# Interface review of a minibinder for a Bacteroidia endonuclease domain-containing protein

The target is an endonuclease domain-containing protein from Bacteroidia.

Target sequence: MKYSEIKARASELRKNQTPSEKLLWQNLRKHKLIGKKFLRQHPIVYESRGNEHFFFVPDFYCAQVKLAVELDGKIHEKTIERDTHRDSILNSMGIRIVRINNEELMDMDSVLKRIELALKQ

Starting binder sequence: NKELERTLKQIKAFVKMAKTRVKEDEQVIKSGSPSEKKEARKDLPIDREILRELKEDAKEYKALIAAQ

This is the structural model for those sequences.
């Protein structure tokens, strides 16, 4: 995908925020979690071949510690091999991913504690 | 911090894109068909809020970089 298309996709995701994303964002915005700044729907390009780019758009990203947070609704299971390859490259870039099921947001304090522990690593 | 600076550069690119989107909405409200105007009037406040968020993100990243 060309970089201009990646930017357009991120813009669409910002406009189409899910209820779960909105709920967690209210707890992460404005440095609320241990003073760290999260961005929402900020694309990370992890591999390029000419003008073709491979990327993911985490729901939330903290560049200060390179931590991505993804909300998983259990409906979207990409190919396991591609996710493993992507995760290997992201780890080599120093980017860590915390994956949270939407159902876990019923206990927001537990979710925020997991994210806080990851921010401190 | 290289990651913060790279991220700020990307945020600035998104600010520019969001400004263009708001201008497009405003132009459609002036000169679009009735259905195009209706959609743009629904989009404009959303696009303005996204622009406001991105501008605040850029401001905050500039402050984070300056505090290093």
């Amino acid at each position: 995908m060309k970089y201009s298309e990646i930017k357009a996709r991120a813009s669409e995701l910002r406009k189409n925020q899910t209820p779960s994303e909105k709920l967690l964002w209210q707890n992460l915005r404005k440095h609320k979690l241990i003073g760290k700044k999260f961005l929402r729907q900020h694309p990370i390009v992890y591999e390029s071949r000419g003008n073709e780019h491979f990327f993911f758009v985490p729901d939330f990203y903290c560049a200060q510690v390179k931590l991505a947070v993804e909300l998983d609704g259990k409906i979207h299971e990409k190919t396991i091999e591609r996710d493993t390859h992507r995760d290997s490259i992201l780890n080599s870039m120093g980017i860590r991913i915390v994956r949270i099921n939407n159902e876990e947001l019923m206990d927001m304090d537990s979710v925020l504690k997991r994210i806080e522990l990851a921010l401190k690593q | 911090n290289k990651e913060l600076e790279r991220t700020l550069k990307q945020i600035k690119a998104f600010v520019k894109m969001a400004k263009t989107r708001v201008k497009e909405d405003e132009q459609v409200i002036k000169s679009g068909s009735p259905s195009e105007k209706k959609e743009a009037r629904k989009d404009l406040p959303i696009d303005r809020e996204i622009l406001r968020e991105l501008k605040e993100d850029a401001k905050e990243y500039k402050a984070l970089i300056a505090a290093q």

Every structure and change in binding described here is a computational prediction rather than an experimental observation.

## The target's Lys7 and Arg40

The first mutant changes binder methionine 17 to phenylalanine and comes out ahead in the prediction. In the binder's first helix, Met17 rests only against target Lys7, whereas Phe17 also covers Ala8 and Ser11. Binder Phe14 loses target Ala10, but the broad ring probably compensates by burying more of the target's helix. This becomes the running best.

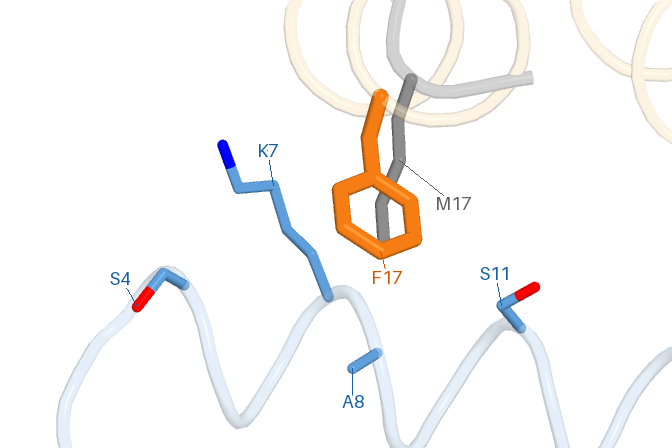
Methionine 17 to phenylalanine, with the old side chain gray, the new one orange, and target Ser4, Lys7, Ala8 and Ser11 blue. Here and below, any dashes link polar atoms that lie close in one sampled model; the text follows the consensus of the predictions, so the two can differ.

Swapping isoleucine 46 to leucine and glutamate 53 to serine, both in the binder's second helix, puts the design far behind in the prediction. Leu46 lies against target Lys15 as isoleucine does. Ser53 offers target Arg40 only a hydrogen bond in place of packing and a salt bridge, making the lost charge the likelier cause.

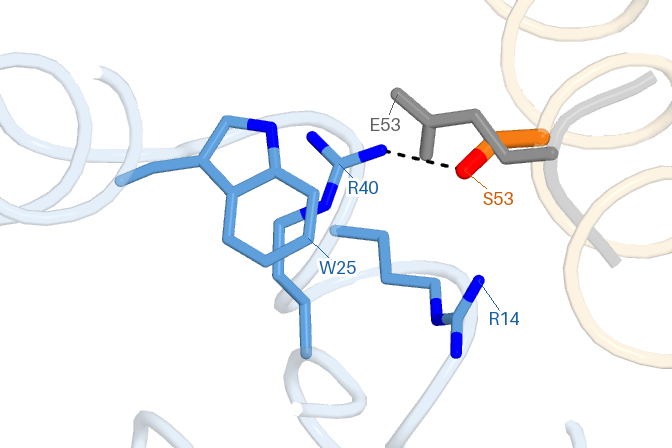
Glutamate 53 to serine, beside target Arg14, Trp25 and Arg40.

## Around the target's Lys37 and Lys66

With glutamate 3 to arginine and aspartate 57 to glutamate, the mutant falls far behind, and its predicted placement is unreliable. In the running best, binder Glu3 hydrogen-bonds to target Tyr61 and touches Ala63 and Lys66, while Asp57 pairs with target Lys37 and contacts Leu39. Arginine may repel Lys66, or the longer acid may fit poorly.

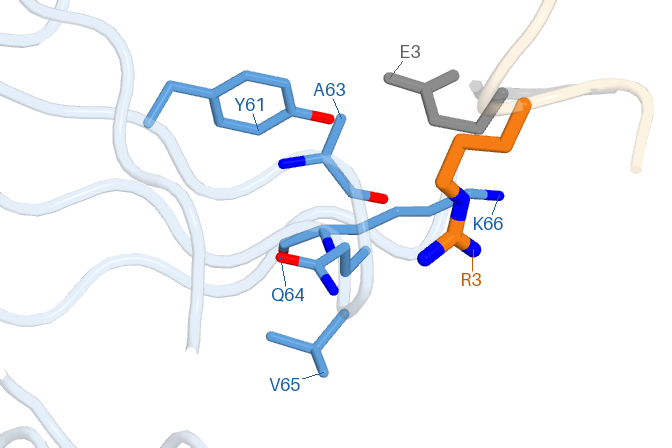
Glutamate 3 to arginine, overlaid on the earlier pose near target Tyr61, Ala63 and Lys66.

Changing leucine 54 to aspartate and glutamate 60 to lysine also lands far behind in the prediction, with no dependable binding position. Binder Leu54 only grazes target Arg14, but Glu60 rests on target His31 and forms a salt bridge with Lys37. Reversing that charge plausibly causes repulsion, though Asp54 could also weaken the binder's helix.

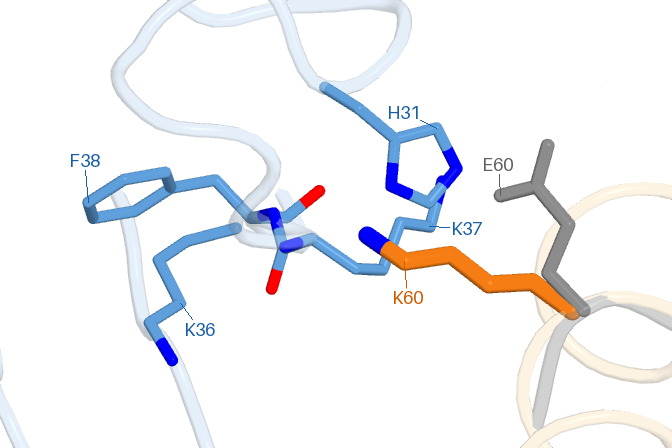
Glutamate 60 to lysine, overlaid on the earlier pose near target His31 and Lys37.

## The patch between the target's Lys7 and Pro43

The next mutant takes phenylalanine 14 to aspartate and phenylalanine 17 back to methionine, and comes out behind in the prediction. Asp14 trades packing on target Lys7, His42 and Pro43 for salt bridges with Lys7 and Arg14. Met17 gives up target Ala8 and Ser11. Since methionine has already trailed phenylalanine there, the aspartate need not be responsible.

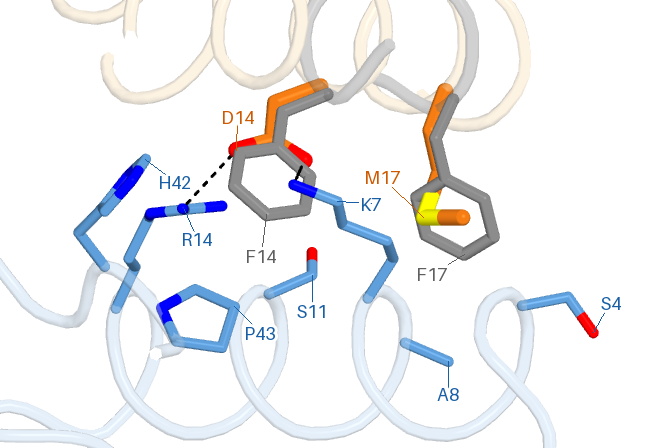
Phenylalanine 14 to aspartate and phenylalanine 17 to methionine, near target Lys7, Ser11, Arg14 and Pro43.

Phenylalanine 14 to glutamate, paired with isoleucine 46 to tyrosine, is predicted to finish far behind, and where it sits is uncertain. The swaps remove a ring from target His42 and Pro43 and add bulk near Lys15. Either could be disruptive.

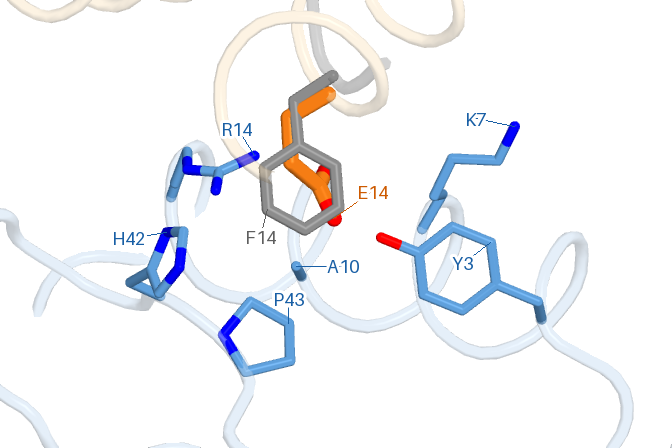
Phenylalanine 14 to glutamate, overlaid on the earlier pose near target Lys7, Arg14, His42 and Pro43.

Combining phenylalanine 17 to leucine with glutamate 60 to threonine leaves the design far behind in the prediction, without a trustworthy pose. Leucine may cover less of target Lys7, Ala8 and Ser11, and neutral threonine cannot keep the salt bridge to Lys37.

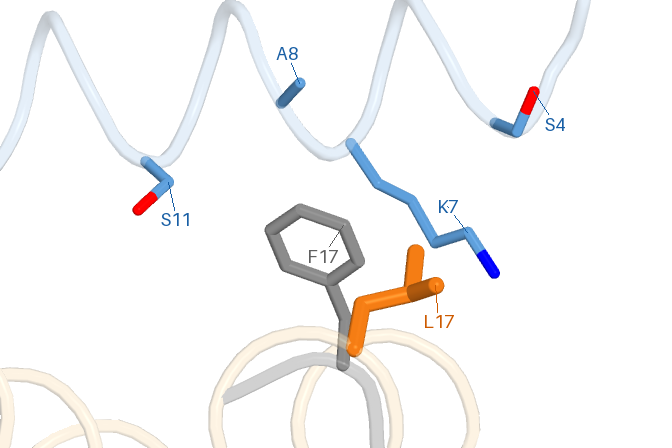
Phenylalanine 17 to leucine, overlaid on the earlier pose near target Lys7, Ala8 and Ser11.

Phenylalanine 14 to aspartate together with glutamate 60 to phenylalanine comes out about level in the prediction. Asp14 leaves its predecessor's packing site and pairs with target Arg14. Phe60 loses the salt bridge but touches target His31, Lys37 and Gln64, while binder Glu3, Leu4 and Gln10 each give up some contact. Gains and losses may cancel, and the running best stands.

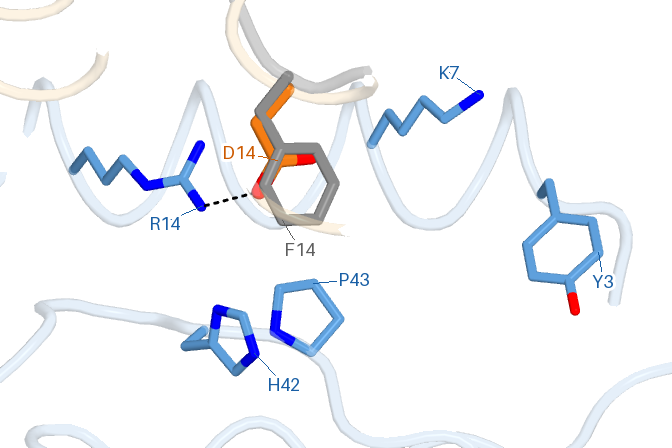
Phenylalanine 14 to aspartate, among target Lys7, Arg14, His42 and Pro43.

## The binder's second helix and the target's Ser11 patch

Aspartate 47 to glutamate with tyrosine 61 to isoleucine moves the design ahead in the prediction. Glu47 only brushes target Lys15, where aspartate makes a salt bridge. Ile61 scarcely reaches target Lys37, whereas tyrosine packs on Lys37, Leu39 and Ala63. Binder Glu3 gains packing on target Tyr61, but the contacts do not really explain the improvement. Both swaps enter the running best.

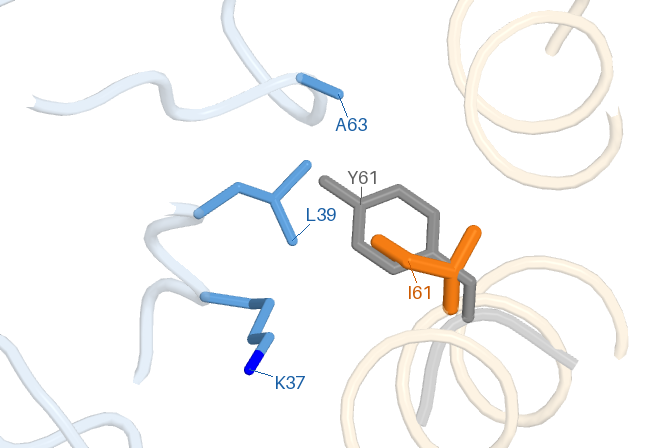
Binder tyrosine 61 to isoleucine, near target Lys37, Leu39 and Ala63.

A mutant carrying phenylalanine 17 to methionine and proline 34 to lysine comes out behind in the prediction. Binder position 34 makes no lasting target contact either way. Met17 keeps target Lys7 and Ala8 but misses Ser11, while binder Phe14 trades His42 for Ala10 and Glu53 loses packing on Arg40. Losing the ring is again the likely cost.

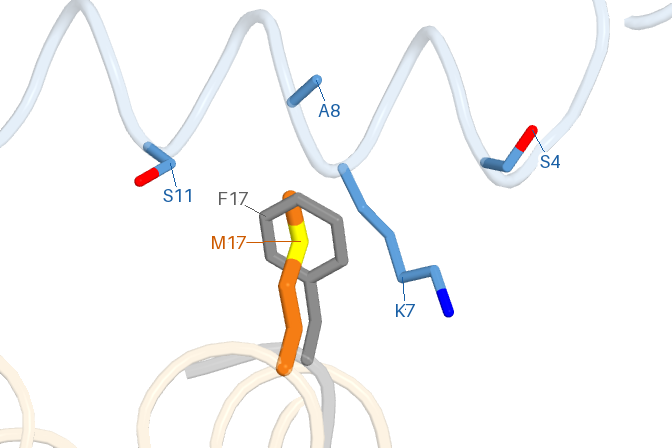
Phenylalanine 17 to methionine, beside target Lys7, Ala8 and Ser11.

On its own, glutamate 60 to phenylalanine drops behind in the prediction. The ring still touches target His31 and Lys37 but sacrifices the hydrogen bond to the former and the salt bridge to the latter. Packing also thins at binder Glu3 and Leu64. In this background, the site appears to reward an acid over bulk.

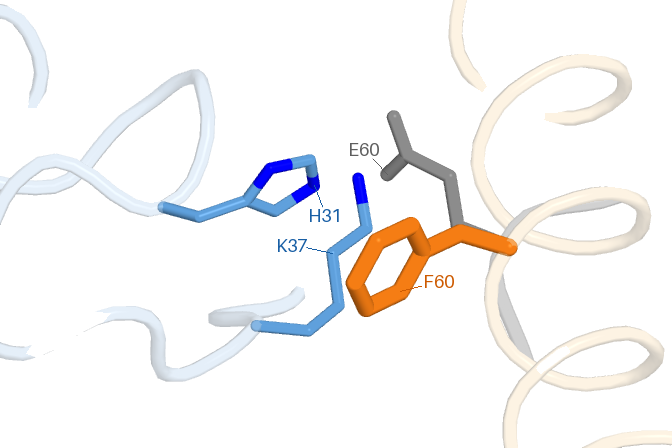
Glutamate 60 to phenylalanine, against target His31 and Lys37.

Asparagine 1 to aspartate plus phenylalanine 17 to isoleucine ends far behind in the prediction. The binder's first residue loses only a glancing contact with target Gln64. Ile17 reaches just target Lys7, and binder Phe14 again trades His42 for Ala10. The short, branched side chain probably cannot span the ring's patch.

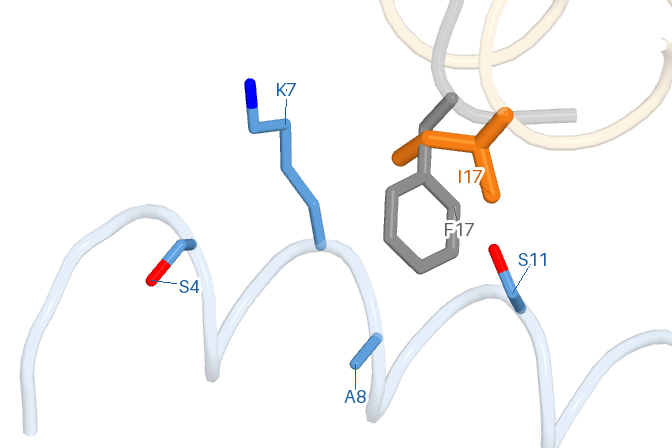
Phenylalanine 17 to isoleucine, beside target Lys7, Ala8 and Ser11.

## The target's Ala63 and Gln64 loop

Swapping leucine 4 to lysine and aspartate 57 to arginine sends the mutant far behind, with no convincing predicted complex. Binder Leu4 normally rests on target Ala63 and Gln64, and Asp57 pairs with target Lys37. The added positive charges probably suit this lysine-bearing surface poorly, though their effects cannot be separated.

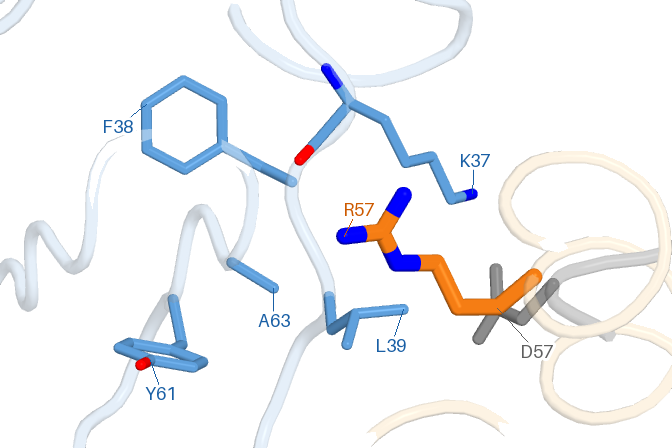
Aspartate 57 to arginine, overlaid on the earlier pose near target Lys37 and Leu39.

Leucine 4 to isoleucine is roughly even with the running best in the prediction. Both side chains contact target Ala63 and Gln64, although binder Leu64 slips off target Lys37. A similarly sized hydrophobic residue seems tolerated, but the swap is not kept.

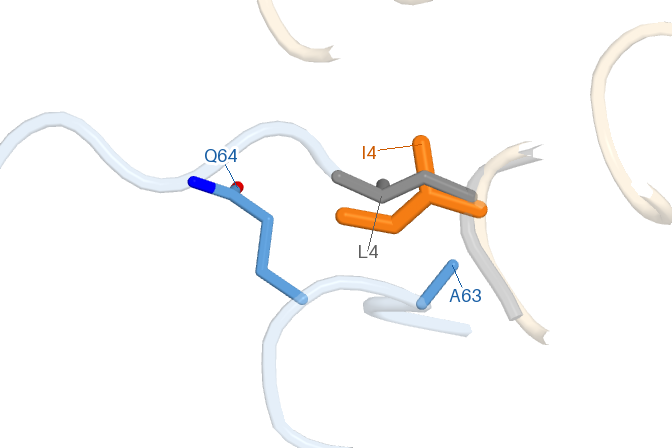
Leucine 4 to isoleucine, against target Ala63 and Gln64.

## Around the target's His42 and Pro43

With alanine 13 to serine and phenylalanine 14 to methionine, the design pulls ahead in the prediction. Alanine hardly reaches the target, but Ser13 hydrogen-bonds to its Lys7. Met14 keeps target Lys7 and Pro43 while releasing His42. Binder Gln10 exchanges its hydrogen bond to His42 for packing on Pro43, and Phe17 and Leu64 lose some contact. The new hydrogen bond or the more flexible side chain may help, and both swaps carry forward.

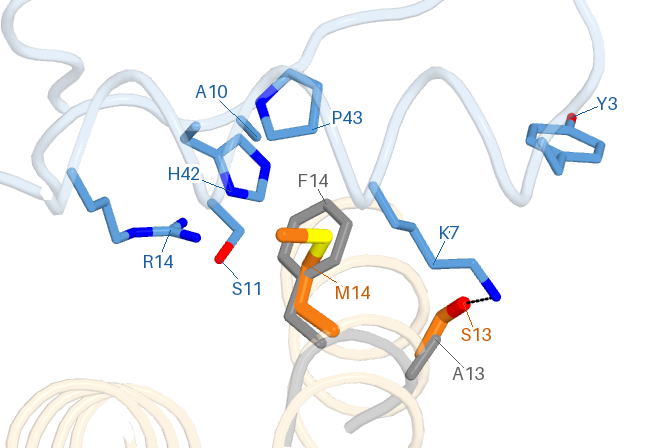
Phenylalanine 14 to methionine and alanine 13 to serine, near target Tyr3, Lys7, His42 and Pro43.

Leucine 4 to phenylalanine alongside glutamine 10 to isoleucine trails far behind in the prediction, and its docking is doubtful. A ring may crowd target Ala63 and Gln64, or branched isoleucine may fit badly where glutamine lies against His42 and Pro43.

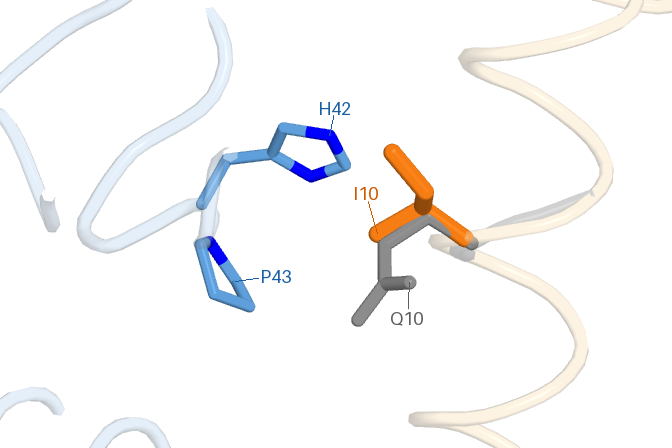
Glutamine 10 to isoleucine, overlaid on the earlier pose near target His42 and Pro43.

Glutamine 10 to methionine with leucine 54 to lysine comes out ahead in the prediction. Met10 retains target His42 and Pro43 and adds Tyr3. Lys54 exchanges packing on target Arg14 for a hydrogen bond to the Arg40 backbone, and binder Phe17 regains target Ser11. Wider nonpolar coverage and the backbone bond could each contribute, and both swaps are kept.

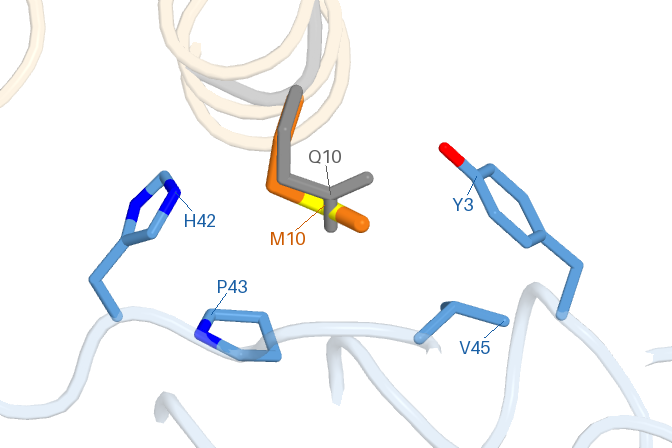
Glutamine 10 to methionine, among target Tyr3, His42, Pro43 and Val45.

## The interface as a whole

That mutant is the best overall, far ahead of the starting design in the prediction and with a confidently modelled interface. It carries Met10, Ser13, Met14, Phe17, Glu47, Lys54 and Ile61.

Final binder sequence: NKELERTLKMIKSMVKFAKTRVKEDEQVIKSGSPSEKKEARKDLPIEREILREKKEDAKEIKALIAAQ

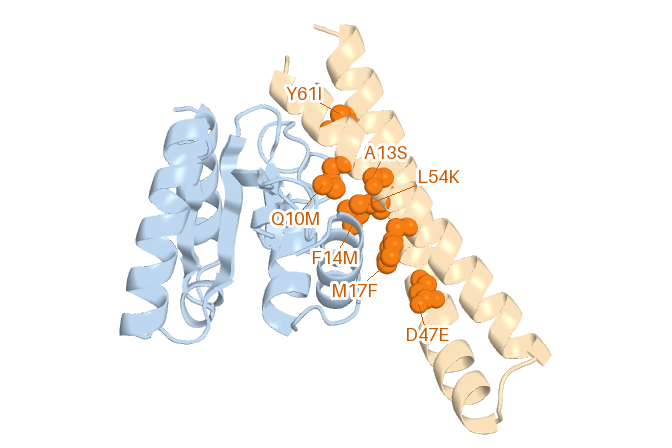
The final complex, with the target pale blue, the binder pale orange and side chains that differ from the start as orange spheres.

Along the binder's first helix, the predictions favor nonpolar coverage. Phe17, over target Lys7, Ala8 and Ser11, is the only gain shown by a lone swap. Methionines at binder positions 10 and 14 suit the area around target Pro43, and Ser13 bonds to Lys7, though each arrived with another swap. Leucine or isoleucine fits position 4, with Glu3 beside it bonding to target Tyr61.

Along the second helix, the predictions favor acids facing the target's basic residues. In the final model, binder Asp43 and Glu47 pair with Lys15, Glu53 with Arg14 and Arg40, and Asp57 and Glu60 with Lys37. Binder Ile46 and Ile50 pack against target Lys15, and Lys54 shows that a positive side chain can fit where it finds a backbone partner.

The predictions argue against giving up the ring at binder position 17 or the acid at 60. On the less certain evidence of paired swaps, they also disfavor removing the acid at 53, placing positive charge at 3, 4 or 57, and adding bulky rings at 4 or 46.